# Designing a minibinder for a Leptospira MarR regulator

An arginine surrounded by acidic binder side chains marks this site on the target, a DNA-binding MarR family transcriptional regulator from Leptospira. Lysines lie nearby, and a nonpolar strip runs along the same helix.

Target sequence: MSRELPKRFRSVRYFDRISSEIADIVRFEMEKLGYPGLTTSHFEILTFLLRSKVPINMTQIAKTIEKTKPTCTVLVNRLVKEGLVERNPSPNDGREWALLLSTDGKKIRKKIVTISAKLLSLQTWGISKENEDILYPILEEIYKHIRNKREN

Starting minibinder, 65 residues: MTREEVFEKFFEVLKKKAPELTEDEYELAVDYLRDYSEQAYKHPQYLAENQEDLGFFLEGLIENR

Modelled complex:
């Protein structure tokens, strides 16, 4: 007789599989545009740059996506290598580069925005409005708890 | 422009599409609008481009059903 996993262990599986489904959307959609292997974190940087419209430094990216500067550097380097993001000298900001969408990144602006709409549309979750209102504060509490435990 | 004037320009784009949206989609659109209106206020030279992006977002909500 097989045993069902306890509720606490099932929750680990649920988070993992839900996260993977979201990441698959980003990977598949960006691959169709010619950019294979990008993660949700890469996409988050792209949407931030798109929405900002002006040069953004690494400190601002790290603060906005809530990751360390070294992690954001790795993510940005990949986006530069793919030709989606460019570095420009910052005229008044010391040693930090100013980051923008490249010409190629700007050409796919509509696609980036429609992928964002697809990802956000998943947030209907197929649950009642009452349960959505319960869920979101709980998710935020869990996220903040995990963030406080991690080295950033 | 004031923050209210920028918000109203974005809200006009949403109001045109609102009858085509579900209640959940409308709420997502309002969240998107709020984020983008704040950026557009800071950099009004990009207001038209940001309005266009909102239009793309609304189309995306409908097309991705």
């Amino acid at each position: 007789m097989s045993r069902e996993l306890p509720k606490r262990f099932r929750s680990v599986r649920y988070f993992d599989r839900i996260s993977s489904e979201i990441a698959d959307i980003v990977r598949f959609e960006m691959e169709k545009l010619g950019y294979p292997g990008l993660t949700t974190s890469h996409f988050e940087i792209l949407t931030f740059l798109l929405r900002s419209k002006v040069p953004i430094n690494m400190t601002q990216i790290a603060k906005t996506i809530e990751k360390t500067k070294p992690t954001c550097t790795v993510l940005v380097n990949r986006l530069v290598k793919e030709g989606l993001v460019e570095r420009n000298p910052s005229p008044n900001d010391g040693r930090e580069w100013a980051l923008l969408l490249s010409t190629d990144g700007k050409k796919i602006r509509k696609k980036i925005v429609t992928i964002s709409a697809k990802l956000l549309s998943l947030q209907t979750w197929g649950i009642s409005k009452e349960n959505e209102d319960i869920l979101y504060p709980i998710l935020e509490e869990i996220y903040k708890h995990i963030r406080n435990k991690r080295e950033n | 422009m004031t923050r209210e004037e920028v918000f109203e320009k974005f809200f006009e784009v949403l109001k045109k599409k609102a009858p085509e949206l579900t209640e959940d989609e409308y709420e997502l659109a309002v969240d998107y609008l709020r984020d983008y209106s704040e950026q557009a206020y800071k950099h009004p030279q990009y207001l038209a481009e940001n309005q266009e992006d909102l239009g793309f977002f609304l189309e995306g909500l409908i097309e991705n059903r």

All structures and binding outcomes here are computed, not measured. Each step edits the parent, the best design so far, and is ranked against it.

## The two binding helices

What does Y32V do in the binder's second helix? The variant ranks far worse and has no reliable bound arrangement. The binder's Tyr32 makes no consistent target contact in the parent, so contacts do not explain the loss. Valine's poor fit to helices may contribute.

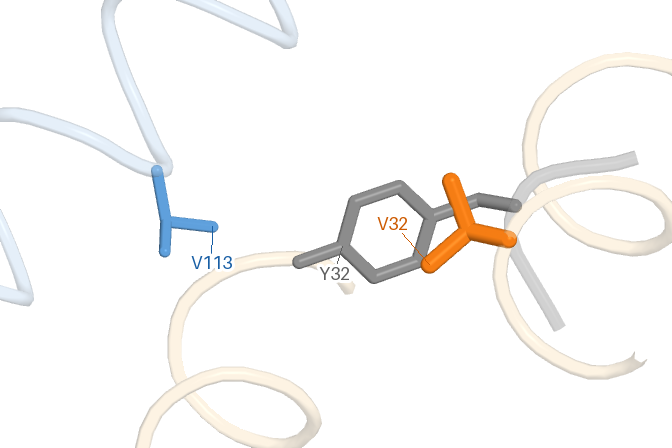
Y32V overlaid on the parent's pose near target Val113, with the old side chain gray, the new one orange and target residues blue. In every panel, a dashed line is a polar contact in that particular model; some don't hold up in repeat predictions, and the text doesn't count them.

How does E25Q/Q39V fare in the same helix? Predicted binding is much weaker, and the binder's placement becomes uncertain. Its Glu25 had no steady partner, while Gln39 lay against the target's Arg51. A short, branched valine may be unable to replace that contact, but the edits cannot be judged separately.

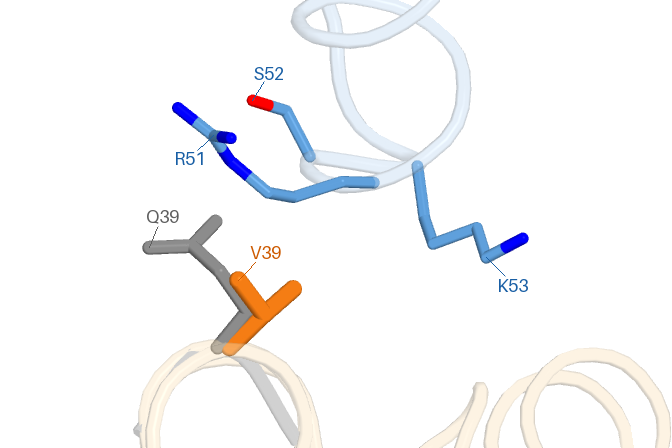
Q39V overlaid on the parent's pose, with target Arg51, Ser52 and Lys53.

What follows from F56E in the third helix? The modelled interface deteriorates sharply, leaving no dependable pose. The binder's Phe56 rested on the target's Lys110 and Val113. Although glutamate complements lysine's charge, this spot probably needs a nonpolar surface to cover the valine and the lysine's carbon chain.

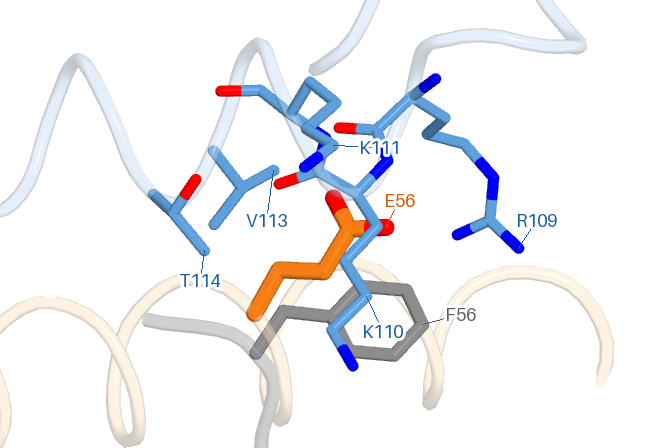
F56E overlaid on the parent's pose, with target Arg109, Lys110 and Val113.

How does E49D/L61M, at opposite ends of that helix, compare? It is far inferior by the score. The binder's Glu49 formed salt bridges with the target's Lys53 and Arg109, which the shorter Asp49 hardly reaches. Met61 only grazes the target's Ala117, where Leu61 had packed. Either loss could matter, even though both edits keep the side chain's general chemistry.

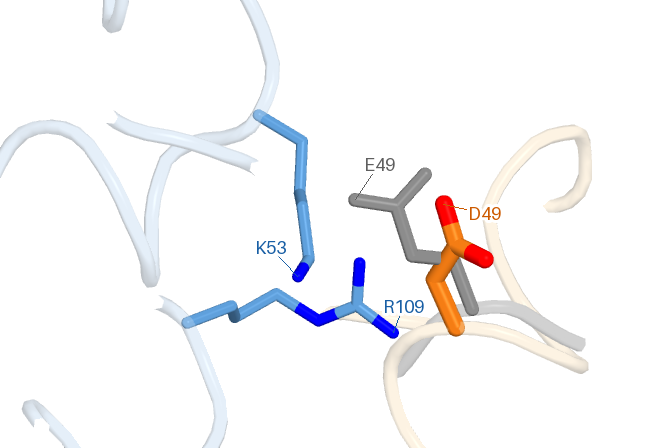
E49D beside target Lys53 and Arg109.

What happens with F57Y/L61F? The variant is expected to be a much weaker binder and cannot be placed with confidence. In the parent's third helix, Phe57 covers the target's Val113, Ala117 and Leu120, and Leu61 also meets Ala117. A hydroxyl may be costly to bury on this nonpolar strip, or the new ring may crowd it.

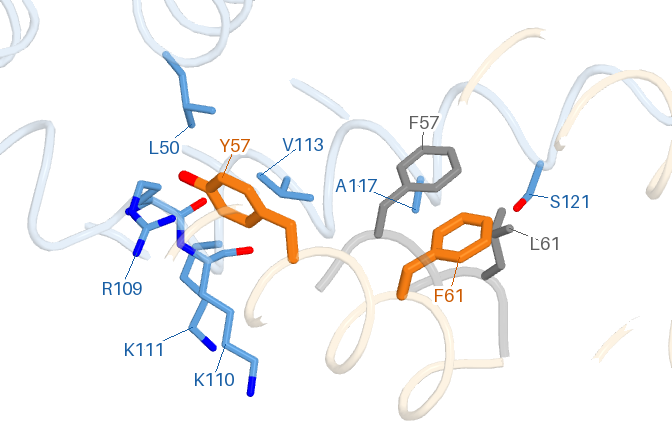
F57Y/L61F overlaid on the parent's pose, with target residues including Val113, Ala117 and Ser121.

What does Q39R do, back in the second helix? It ranks far worse, with no trustworthy model of the complex. The binder's neutral Gln39 lay against the target's Arg51, so an arginine here plausibly brings repulsion as well as extra bulk.

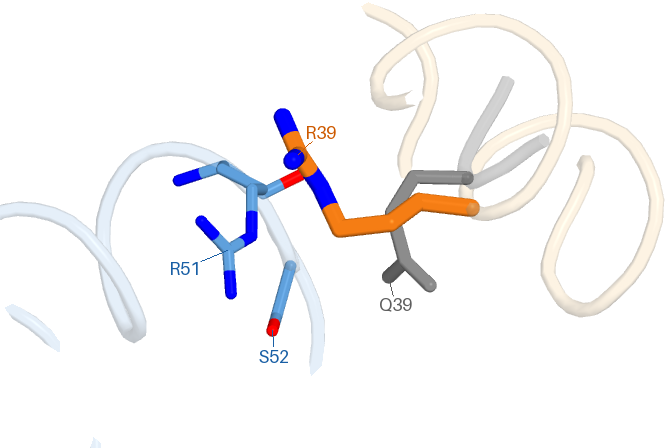
Q39R overlaid on the parent's pose, with target Arg51 and Ser52.

Does shortening an acid in that helix with E27D matter? Predicted binding is about the same, and the parent stays. The binder's Glu27 formed a salt bridge with the target's Lys129, which Asp27 scarcely contacts. That bridge appears to contribute little, as is common for ion pairs exposed to water.

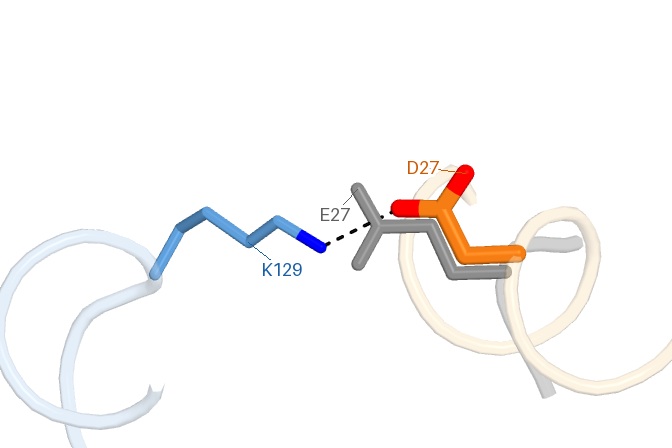
E27D beside target Lys129.

How does the third helix respond to D53K/F57L? The modelled interface deteriorates greatly, and no convincing pose remains. The binder's Asp53 paired with the target's Lys53 and Arg109, so lysine would put like charges together. Leucine at binder position 57 also offers less surface to the nonpolar strip. Either edit could be responsible.

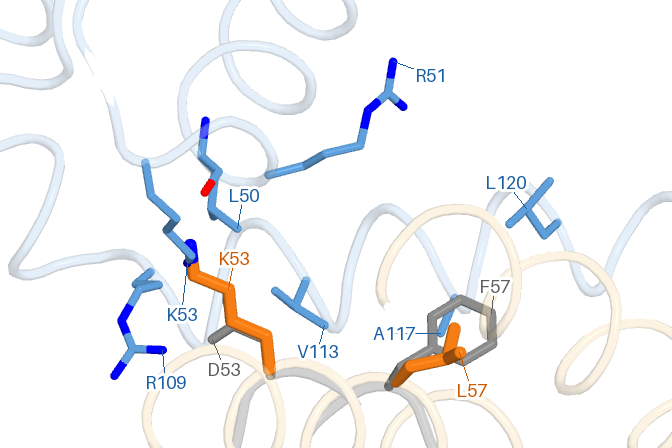
D53K/F57L overlaid on the parent's pose, with target Lys53, Arg109, Val113, Ala117 and Leu120.

## The second helix and the following loop

What comes of D24S, near the beginning of the second helix? Predicted binding is stronger, and this variant becomes the parent. The binder's Asp24 touched the target's Thr124 but sat close to the negative Glu132. Ser24 instead hydrogen-bonds to Glu132 and rests against the target's Leu122 and Lys129. Exchanging repulsion for a hydrogen bond is the likely benefit.

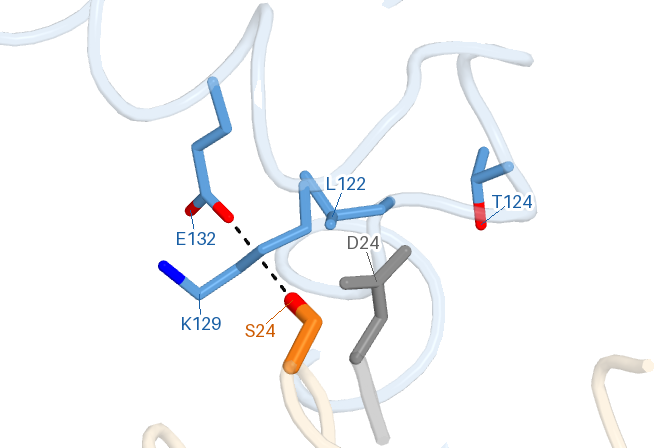
D24S among target Leu122, Thr124, Lys129 and Glu132.

Where does Y36S/Y46F place? It ranks far better, and both edits are carried forward. The binder's Tyr36 lay on the target's Arg51, which Ser36 only brushes. In the binder's loop, Phe46 keeps tyrosine's contact with the target's Lys53 but loses Val54.

Elsewhere, the binder's Tyr32 gives up a contact it had acquired with the target's Leu120, and its backbone hydrogen-bonds to Arg51. The binder's Glu25 also meets the target's Gln123. A smaller residue at position 36 may let the helix settle differently, though this step alone cannot assign credit.

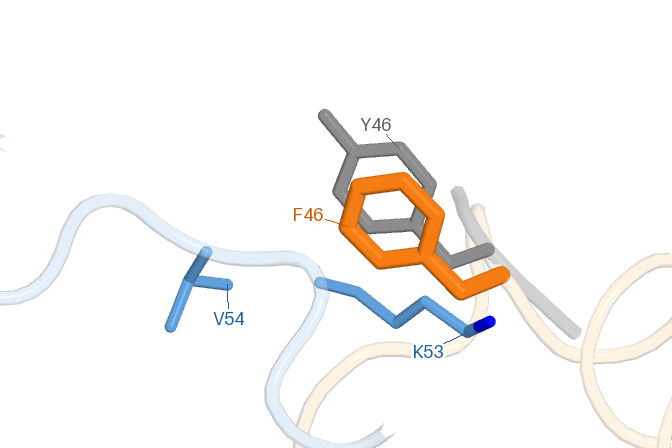
Y46F beside target Lys53 and Val54.

What if D35G removes a side chain from the second helix? The ranking is essentially unchanged, so the edit is not kept. In this parent, Asp35 packs against the target's Arg51 and forms a salt bridge with it, whereas Gly35 makes almost no contact. This ion pair also seems dispensable.

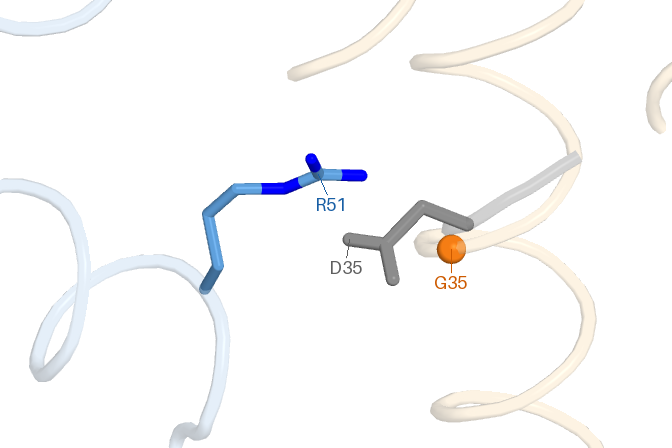
D35G beside target Arg51.

And D35G/F46Y, which also restores the loop's tyrosine? It is about level by the score, and the parent stays. Gly35 again largely lets go of the target's Arg51, while Tyr46 touches the target's Val54 as well as Lys53. Either ring appears acceptable, which suggests that Y36S supplied most of the earlier gain.

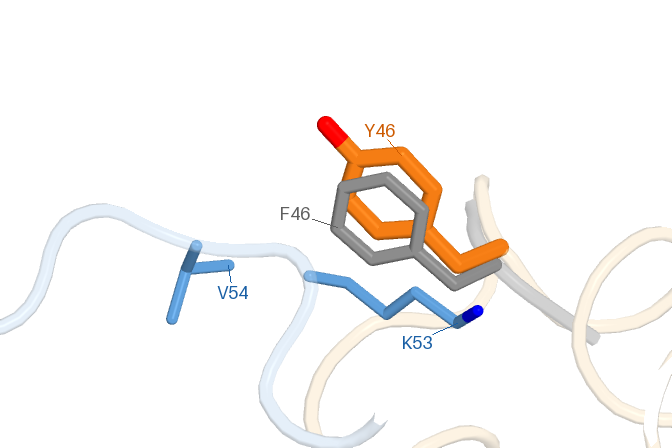
F46Y beside target Lys53 and Val54.

## The nonpolar strip and its surroundings

What is the effect of F56L in the third helix? The variant is expected to be a far weaker binder. Leu56 still meets the target's Lys110 and Val113, as Phe56 did, but the binder's distant Thr22 and Glu25 lose the target's Gln123. The local contacts do not explain the drop. Since glutamate also fared badly here, the ring's size and flat shape may matter beyond simple hydrophobicity.

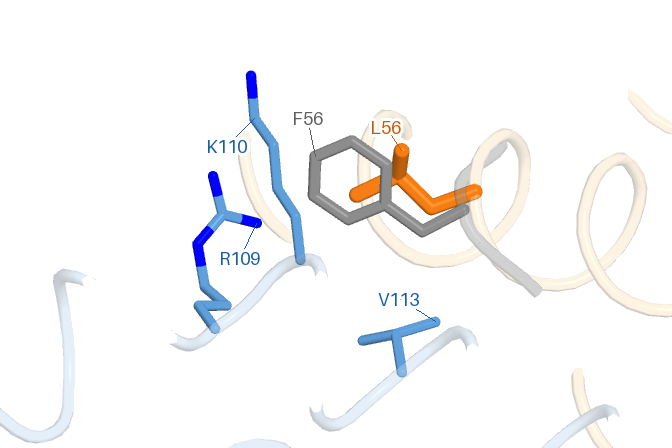
F56L beside target Arg109, Lys110 and Val113.

How does D35G/L58I, with an edit in each binding helix, turn out? The modelled interface improves, and both edits enter the parent. Gly35 gives up the salt bridge to the target's Arg51, and neither leucine nor isoleucine at position 58 steadily touches the target. New hydrogen bonds join the binder's Glu25 to the target's Gln123, and the binder's Glu49 backbone to the target's Arg109. Because D35G alone was neutral, L58I or the combination probably accounts for the gain, perhaps through packing within the binder.

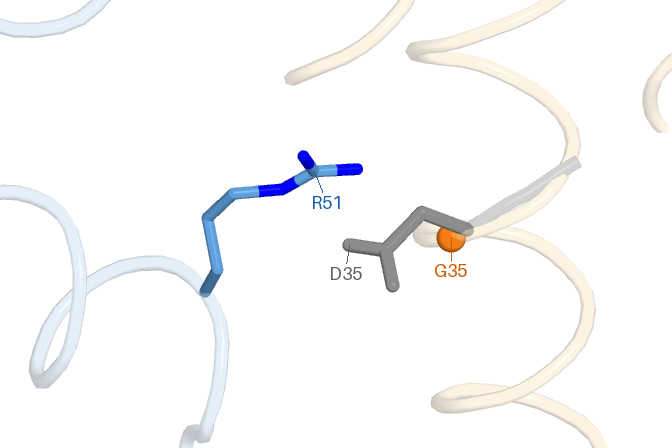
D35G next to target Arg51.

What happens when S24E/G35E adds acids to the second helix? Predicted binding is much weaker, with no reliable placement. The binder's Ser24 touched the target's Gln123 and hydrogen-bonded to Glu132, while Gly35 hardly met Arg51. Glu24 probably revives the repulsion suspected for Asp24, although Glu35 may share the blame.

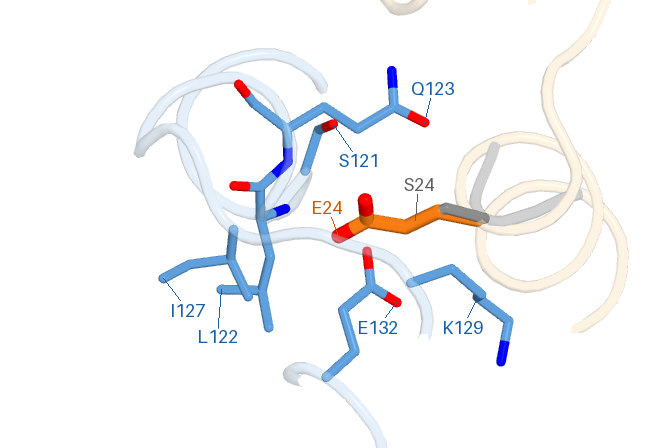
S24E overlaid on the parent's pose, with target Gln123, Lys129 and Glu132.

How does L28F fare in that helix? It is far inferior by the score and is not kept. The binder's Leu28 fitted against the target's Leu120 and Ser121, but Phe28 retains only Leu120. Despite some new contacts farther along the helix, the binder's Thr22 loses the target's Gln123, and its Glu23 loses Lys129. The larger ring may lever this end away.

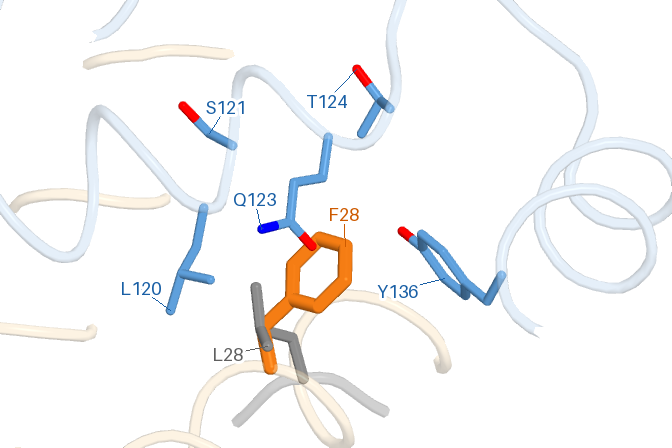
L28F among target Leu120, Ser121, Gln123, Thr124 and Tyr136.

## The whole interface

The best design carries D24S/D35G/Y36S/Y46F/L58I. It ranks far better than the start, and its interface is predicted with confidence.

Final sequence: MTREEVFEKFFEVLKKKAPELTESEYELAVDYLRGSSEQAYKHPQFLAENQEDLGFFIEGLIENR

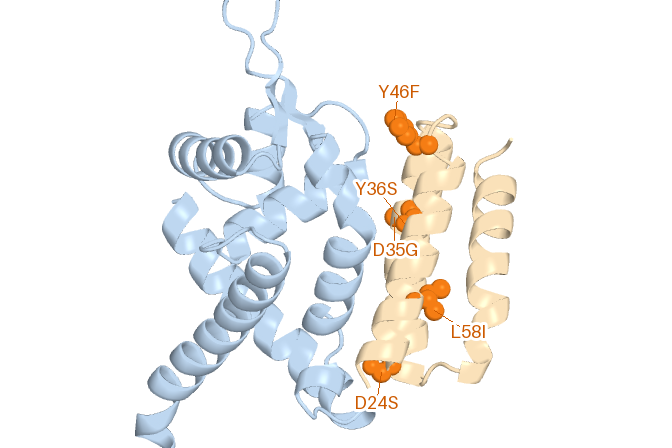
The final complex, with the target pale blue, the binder pale orange and side chains that differ from the start as orange spheres.

The predictions favor a closely fitted nonpolar center: binder Phe56 on the target's Lys110 and Val113, with binder Phe57, Leu61 and Leu28 along the strip from Val113 to Leu120. Beside it, they favor binder Glu49 and Asp53 facing the target's Lys53 and Arg109. The evidence for binder positions 49, 53, 57 and 61 comes only from paired edits.

At the binder's edges, the models prefer a small hydrogen-bonding residue at 24 and probably at 36, glutamine at 39 and tyrosine at 32. They accept either phenylalanine or tyrosine at 46, favor Ile58 alongside Gly35, and can spare the salt bridges from 27 and 35. They argue against acids near the target's Glu132, positive charges facing its Arg51, Lys53 or Arg109, and changes in the size or shape of the binder's central nonpolar side chains.